Researcher: A tryptophan stands out from the small side chains along the strands of this site. The target is a CBM2 domain-containing protein from Micromonosporaceae.

Its sequence is: MSHRSFAVAAGFAASLLMPVAPAAAAADEVCNIGYVTNGDTRSFTAGIVITNIGPSTLYGWTLKFSLPAGQTFINGWEADFKVDGQDVTGTSLQYNKDVQRGGSVTVGFNAHGNATTPGPAEFRVNNYVCTTG

The starting minibinder is: SLEEFRKLISEFTNELGGFAFLLLRKLRKGLFKNKEEALISYLELSKILQKEFKEIKDAFPEIDSSEYYERFMFIVNVFEGFIKEEIEKN

Predicted complex (target, then binder):
């Protein structure tokens, strides 16, 4: 087992799992959102997997969604989060802003309330409505 | 540096999350001949990334990695659960 140098993880075992590019998505299908939660009736943690299913690299991304009533955003990571009532905006960071075709970024947040299924009714990335699941 | 550490750890959670949803979509579409292979593939990747997390932690001993480890393990465990659940559906 070798320790990695402090170099960027370009030679890292982190794989995009894209040996073959997927078929071109329809013009309106740019992003897919995976939404997962764990918690109890009073608080939960959420994971959001943003996948670029569109035809080209994303250069910077802004995630937008609204929390269902009864849930309150606490904090989040892997994005700069701004909150206005139930509306949450997460902006990419320098190290995760570029997402190649088929690539994914995972962000997370903590919230008060009971996580419901389904989650937020709609997610947007760069103003495109994302598919979910 | 902290930014280097964050970038490396972020890449693990990105890779694992992306792979987990790839597997879930394939399971939902009935594209596995043997559904248990999805879970085996997931666990294999998650094991590799957990080992690599420990290597990165050791390479940056000045950084308190506890919150990053908790976030990473949240992803590991929640996706394992969702994949198992999807396999058990008729």
């Amino acid at each position: 087992m070798s320790h990695r140098s402090f170099a960027v993880a370009a030679g890292f075992a982190a794989s995009l799992l894209m040996p073959v590019a997927p078929a071109a998505a329809a013009a309106d299908e740019v992003c897919n959102i995976g939404y997962v939660t764990n918690g109890d009736t009073r608080s939960f943690t959420a994971g959001i997997v943003i996948t670029n299913i569109g035809p080209s690299t994303l250069y910077g991304w802004t995630l937008k969604f609204s929390l269902p009533a009864g849930q309150t955003f606490i904090n989040g990571w892997e994005a700069d989060f701004k909150v206005d009532g139930q509306d949450v905006t997460g902006t990419s960071l320098q190290y995760n802003k570029d997402v190649q075709r088929g690539g994914s970024v995972t962000v997370g947040f903590n919230a008060h309330g009971n996580a419901t299924t389904p989650g937020p009714a709609e997610f947007r990335v760069n103003n495109y409505v994302c598919t979910t699941g | 540096s902290l930014e280097e550490f964050r970038k490396l750890i972020s890449e693990f959670t990105n890779e694992l999350g992306g792979f987990a949803f790839l597997l879930l979509r394939k399971l939902r579409k009935g594209l596995f001949k043997n559904k248990e292979e999805a879970l085996i593939s997931y666990l294999e990747l998650s094991k590799i990334l957990q080992k690599e997390f420990k290597e990165i932690k050791d390479a940056f001993p000045e950084i308190d990695s506890s919150e990053y480890y908790e976030r990473f393990m949240f992803i590991v465990n929640v996706f394992e659960g969702f994949i198992k659940e999807e396999i058990e559906k008729n």

How do they meet?

Modeller: All structures and binding outcomes here come from computation, and none from measurement. The binder's first helix runs from the target's loop residues Tyr95 and Glu78, past Thr106, to Gly133. Its third helix lies across the strands bearing target Val36, Thr45, Val49 and Trp77. Each mutant is made from and compared with the working design, the best so far.

Researcher: Binder Lys7 rests against target Tyr95. What does K7L do?

Modeller: It ranks worse. Leucine still meets the tyrosine, in a shifted pose, so the contacts offer no clear explanation.

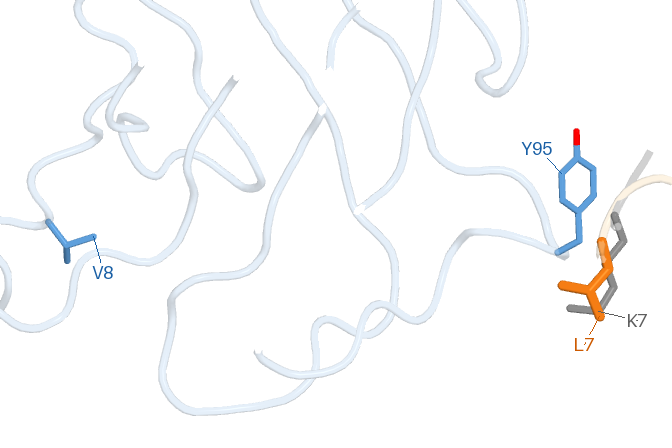
K7L is shown with target Val8 and Tyr95, the old side chain in gray, the new in orange and the target's residues in blue. Only one of the repeated predictions is pictured each time, with dashes for its possible hydrogen bonds; the text counts only contacts that most of the models share.

Researcher: Binder Leu8 and Glu11, in the first helix, have no consistent target contact. What about L8F with E11D?

Modeller: The mutant is a poorer predicted binder. The pose moves, though neither replacement engages the target. Aspartate's weaker preference for helices may matter, but the edits cannot be separated.

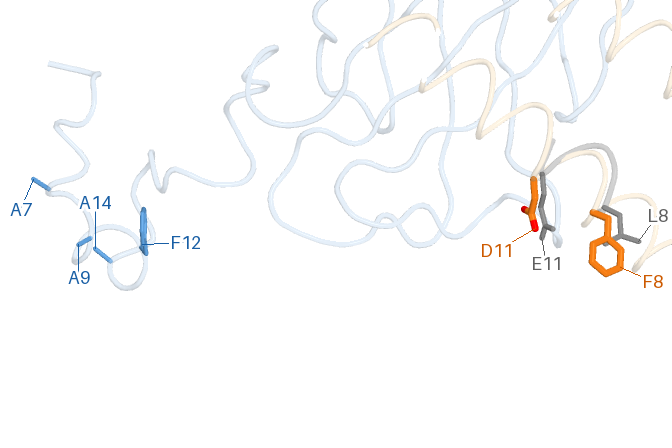
L8F and E11D appear with target Ala7, Ala9, Phe12 and Ala14.

Researcher: In the third helix, binder Phe82 lies against target Val36. How does F82H fare?

Modeller: It ranks better and becomes the working design. Histidine keeps the Val36 contact. As the binder shifts, its Phe74 reaches target Gly47 and its Arg28 loses a hydrogen bond to the backbone of target Gly133. A smaller, more polar ring may let this helix settle better.

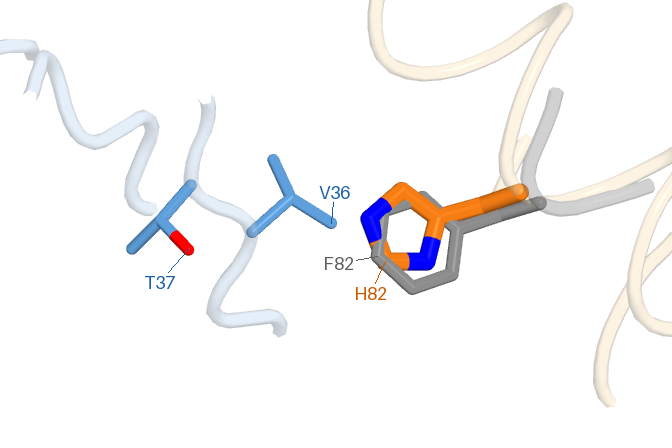
F82H is drawn beside target Val36 and Thr37.

Researcher: Binder Phe21 covers target Gly34, Val36, Val49 and Gly133, while binder Glu11 has no regular partner. What of E11Q with F21E?

Modeller: The pair comes out ahead in the prediction, and both edits are kept. Glu21 touches only Gly34 and Val49, Gln11 stays free, and binder Arg28 regains its bond to Gly133. Glutamate may supply enough packing while turning its charge toward water, though either edit could be responsible.

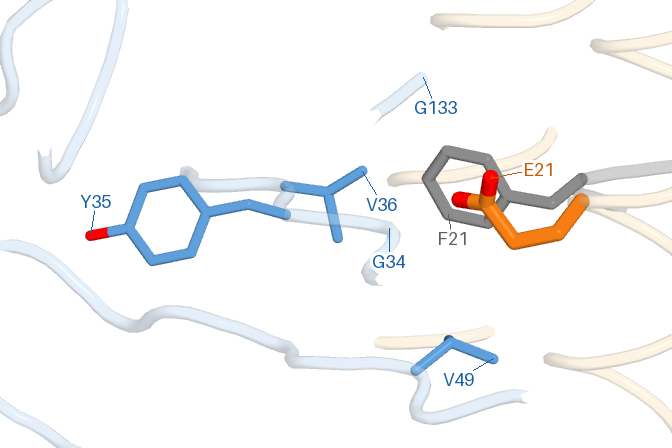
F21E is shown with target Gly34, Val36, Val49 and Gly133.

Researcher: Binder Ser10 hydrogen-bonds to target Glu78 and touches Tyr95. Binder Asn14 meets target Ser104 and Val105 and bonds to the Thr106 backbone. What happens with S10A and N14V?

Modeller: The mutant ranks far worse, and no reliable bound arrangement emerges. Neither new side chain can form hydrogen bonds, so the first helix probably loses polar anchoring.

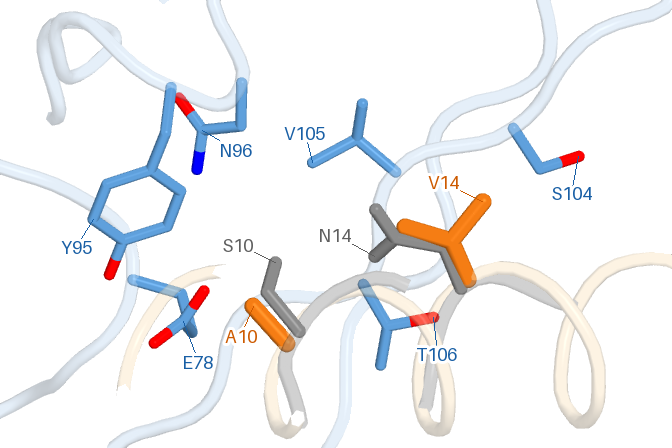
S10A and N14V are laid onto the earlier pose, near target Glu78, Tyr95, Ser104, Val105 and Thr106.

Researcher: Binder Phe74 spreads over target Asn38, Thr45, Ala46 and Gly47. And F74H?

Modeller: It is predicted to destabilize the complex greatly. Histidine keeps only Thr45 of that patch and meets target Trp77, while binder Ile75 slides from target Thr106 to Trp77. Such small target residues probably leave a flat surface that suits a nonpolar ring better.

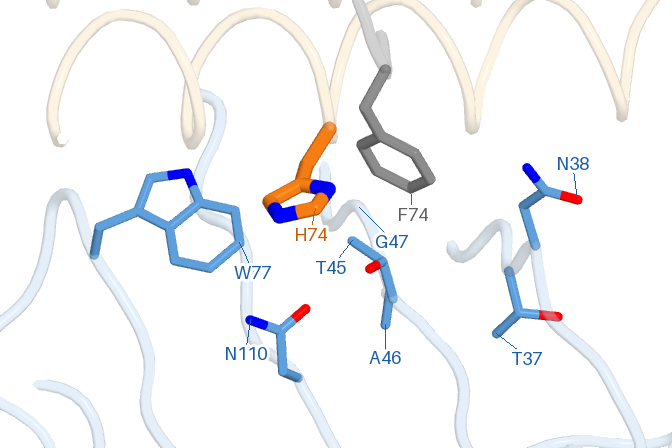
F74H appears with target Asn38, Thr45, Ala46, Gly47 and Trp77.

Researcher: Suppose S10M and F74Q come together, replacing the serine at target Glu78 and Tyr95 and the ring on that patch?

Modeller: That is computed to be strongly unfavorable. Met10 touches target Tyr95 and Asn96 without bonding to Glu78, and Gln74 leaves the patch for target Trp77. Either loss could contribute.

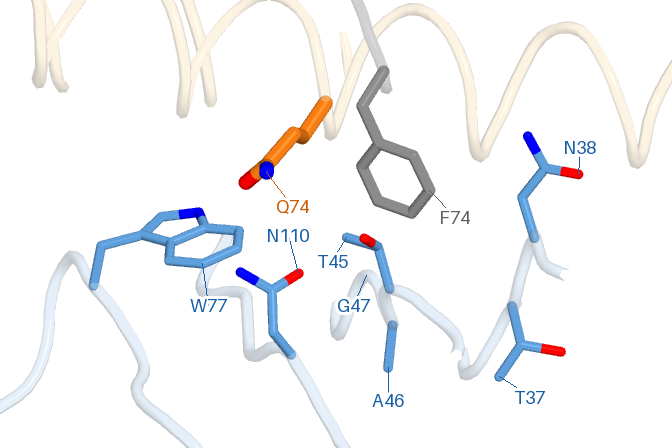
F74Q is drawn with target Asn38, Thr45, Ala46, Gly47 and Trp77.

Researcher: Binder Arg28 touches and bonds to target Gly133, and binder His82 sits on target Val36. What do R28Q and H82F give?

Modeller: A much poorer predicted binder. Gln28 only grazes Gly133, while Phe82 stays on Val36. Undoing the favorable F82H edit probably costs something, and glutamine's shorter reach may add to it.

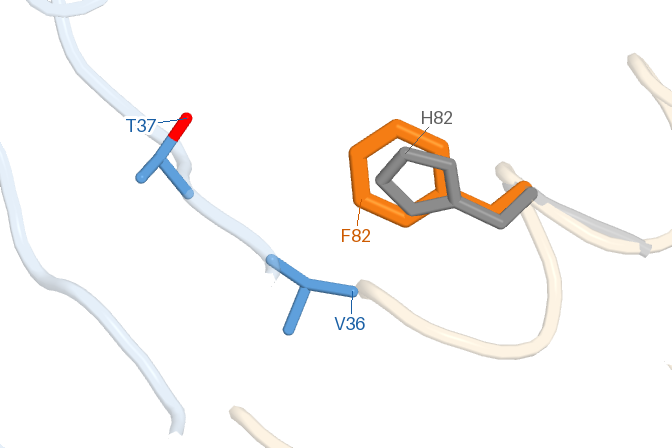
H82F is shown beside target Val36 and Thr37.

Researcher: Binder Glu21 contacts target Gly34 and Val49, and binder Phe79 contacts target Val36 and Val49. How about E21N with F79D?

Modeller: It comes out far behind in the prediction. Asn21 hardly reaches Gly34, and Asp79 just brushes Val36. Both side chains are shorter, and a charge beside the nonpolar valines is probably costly.

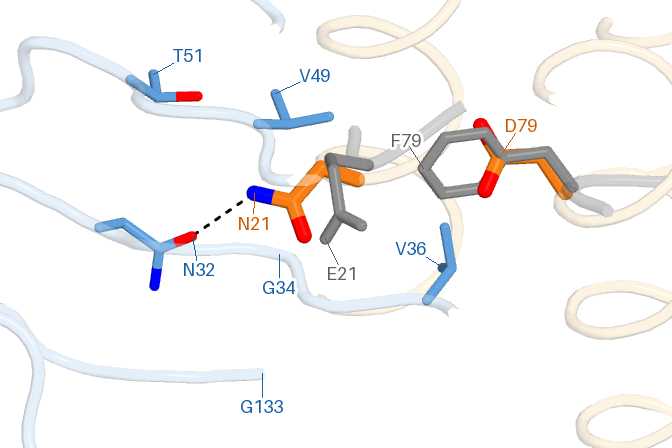
E21N and F79D appear with target Gly34, Val36 and Val49.

Researcher: Binder Thr13 touches target Thr106 and makes a backbone hydrogen bond to it. What if T13L accompanies F79Q, at the ring over the valines?

Modeller: The mutant ranks about the same, so the working design stands. Leu13 keeps the Thr106 interactions and adds target Glu78, Gln79 only skims the valines, and binder Phe74 and Ile75 gain target Trp77. New packing may offset what the ring provided.

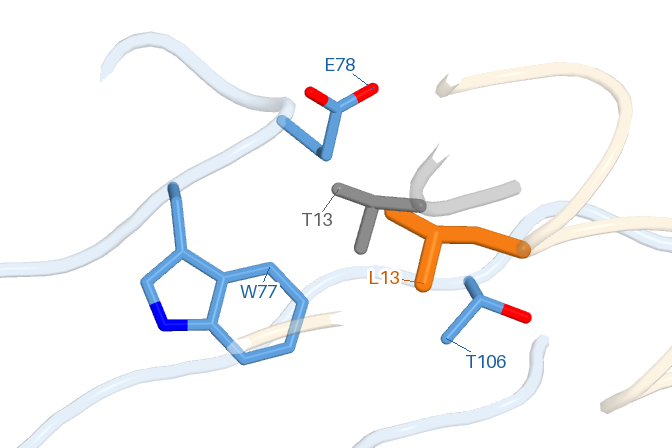
T13L is drawn with target Trp77, Glu78 and Thr106.

Researcher: What does F74T alone do, where the binder's ring covers target Asn38 and Thr45 through Gly47?

Modeller: It ranks worse. Threonine reaches only Thr45, and binder Ile75 again trades target Thr106 for Trp77. Binder Val78 picks up target Thr37 and Asn38, apparently without making up for the lost coverage.

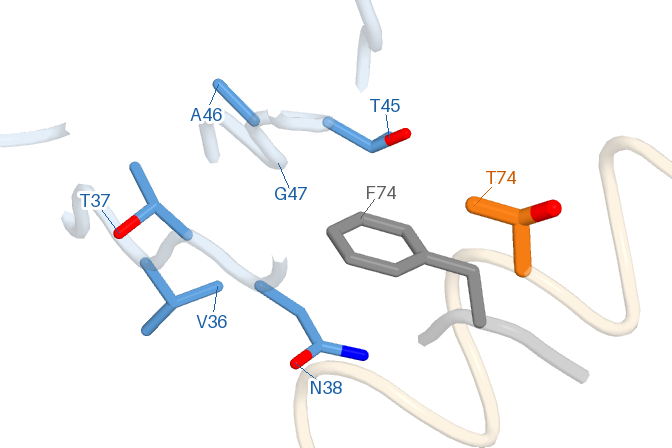
F74T is shown with target Asn38, Thr45, Ala46 and Gly47.

Researcher: Binder Arg71 leans on target Trp77, a helical turn from binder Phe74 on its patch. What about R71P with F74P?

Modeller: They are predicted to destabilize the complex severely, and the binder cannot be placed with confidence. Proline lacks the backbone hydrogen that helices use for bonding, so the pair may distort the third helix besides removing contact side chains.

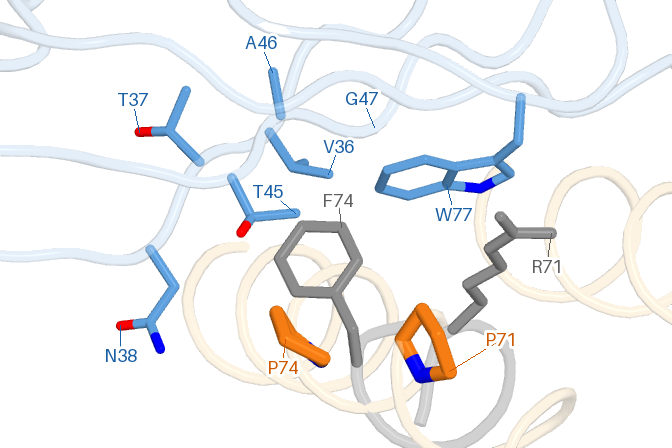
R71P and F74P are overlaid on the earlier pose, with target Asn38, Thr45, Gly47 and Trp77.

Researcher: Binder Gly17 lightly touches target Val49 and Thr106, and binder Val78 rests on target Val36. How do G17W and V78N fare?

Modeller: They rank far worse. The binder adopts a different pose, with Trp17 on target Val36, Thr45, Ala46, Gly47 and Trp77, hydrogen-bonded to Thr45. Asn78 moves to target Phe44. Tryptophan probably cannot fit where glycine sat, so its broad contacts may simply reflect displacement.

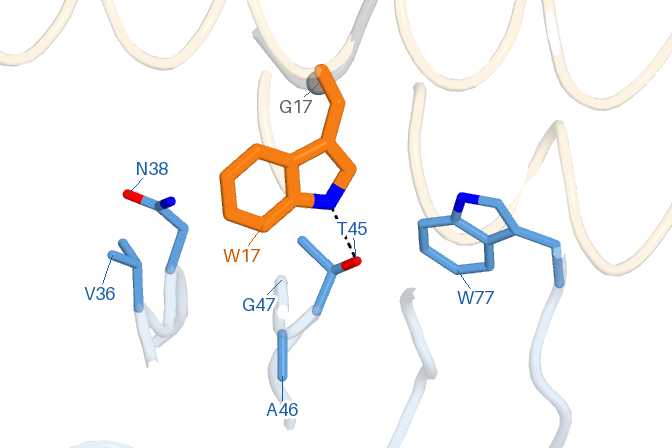
G17W appears with target Val36, Thr45, Gly47 and Trp77, the old binder laid onto the new pose.

Researcher: And F74W with V78E, replacing the binder's ring on the flat patch and its valine on target Val36?

Modeller: The combination is computed to be unfavorable. Trp74 covers the patch and extends to target Val36 and Thr37. The binder's new Glu78 touches target Val36 and Asn38, hydrogen-bonding to the latter. These added contacts do not explain the decline, though partly burying a charge might.

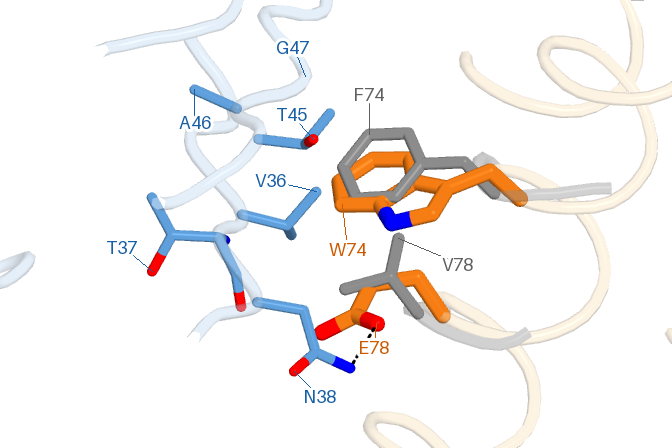
F74W and V78E are drawn with target Val36, Thr37, Asn38 and Thr45.

Researcher: Binder Phe12 makes no lasting target contact, while binder Phe79 lies on target Val36 and Val49. What do F12L and F79Y give?

Modeller: A better predicted binder, so both edits enter the working design. Tyr79 holds the same valines, and the shifted binder loses its Arg28 bond to target Gly133. Tyrosine may preserve ring packing while offering water a hydroxyl, or Leu12 may alter how the helices fit together. The contacts do not settle it.

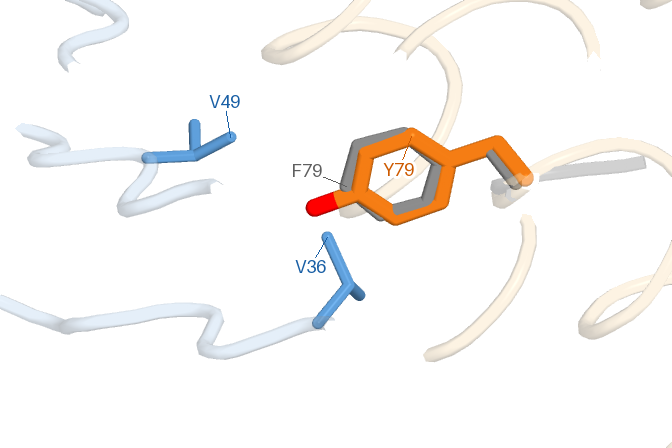
F79Y is shown against target Val36 and Val49.

Researcher: Binder Arg6 lies along target Tyr95 and hydrogen-bonds to it, and binder Arg71 meets target Trp77. What happens with R6W and R71V?

Modeller: The mutant comes out far behind in the prediction, with no dependable pose. Arginine's long chain and flat, charged tip suit exposed aromatic rings, and these replacements probably cannot reproduce that fit.

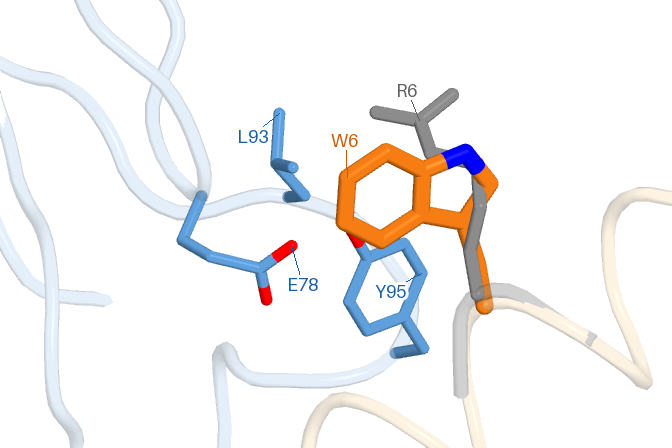
R6W is laid onto the earlier pose, near target Glu78, Leu93 and Tyr95.

Researcher: Binder Glu3 just grazes target Gln94 and Tyr95. Does E3I change anything?

Modeller: Its rank is essentially unchanged, and the edit is not kept. Isoleucine finds no consistent partner, suggesting that this position contributes little to the interface.

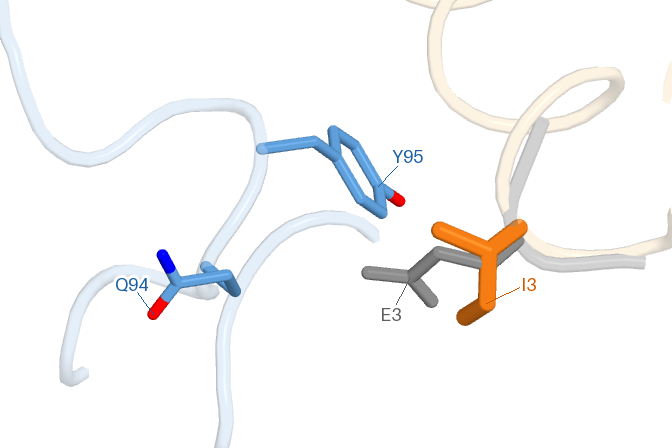
E3I appears with target Gln94 and Tyr95.

Researcher: Binder Arg6 and Ser10 both touch target Tyr95, bonding to it and to target Glu78 respectively. What about R6V with S10R?

Modeller: That is a much poorer predicted binder. Arg10 forms a salt bridge with Glu78 and a hydrogen bond to Tyr95, but Val6 disengages. Binder Lys7 also leaves Tyr95, and binder Thr13 loses its backbone bond to target Thr106. The new bonds apparently cannot compensate for unseating their neighbors.

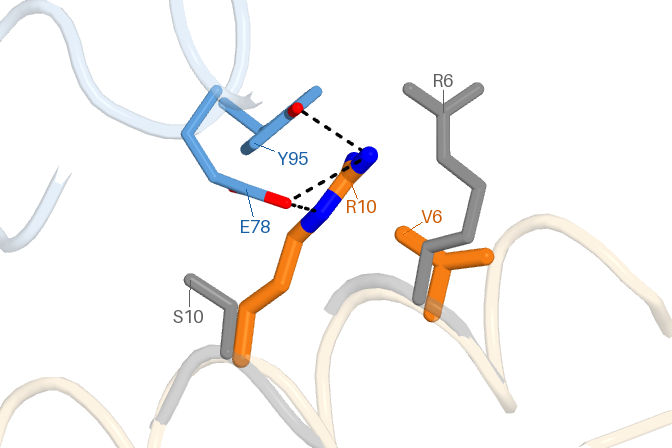
R6V and S10R are drawn with target Glu78 and Tyr95, the old binder laid onto the new pose.

Researcher: Which design is best overall?

Modeller: The one carrying E11Q, F12L, F21E, F79Y and F82H. It ranks far better than the start, and its interface is predicted with confidence.

Its sequence is: SLEEFRKLISQLTNELGGFAELLLRKLRKGLFKNKEEALISYLELSKILQKEFKEIKDAFPEIDSSEYYERFMFIVNVYEGHIKEEIEKN

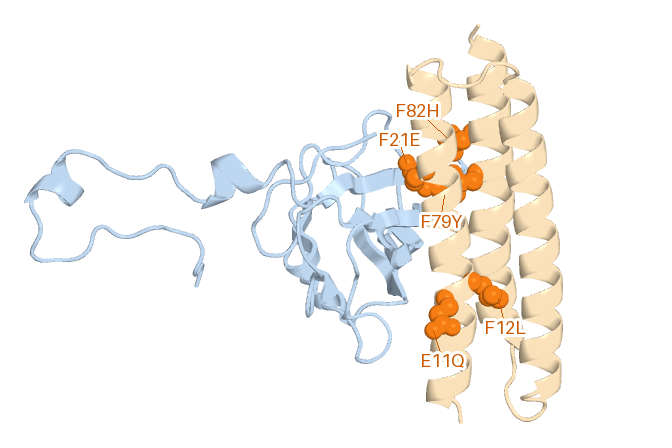
The final complex has the target in pale blue and the binder in pale orange, with side chains that differ from the start as orange spheres.

Researcher: So what does this target want from a binder?

Modeller: Most clearly, the predictions favor phenylalanine at binder position 74, over the flat patch around target Ala46 and Gly47. At target Val36 they prefer histidine to phenylalanine at binder position 82. Paired edits, which are less decisive, support a small nonpolar residue at 78 and a ring such as tyrosine at 79, although glutamine there is tolerated alongside T13L.

Paired edits also suggest keeping binder Arg6 and Arg71 against target Tyr95 and Trp77, and the compact hydrogen bonders Ser10 and Asn14 facing target Glu78 and Thr106. Lysine outranks leucine at binder position 7, and glutamate serves at 21. The bond from binder Arg28 seems dispensable, since favorable mutants both gain and lose it.

The predictions argue against prolines in the third helix, bulk at binder position 17, and acidic side chains at 78 or 79, though each comes with another edit. They favor keeping both helices seated over adding contacts at any single residue.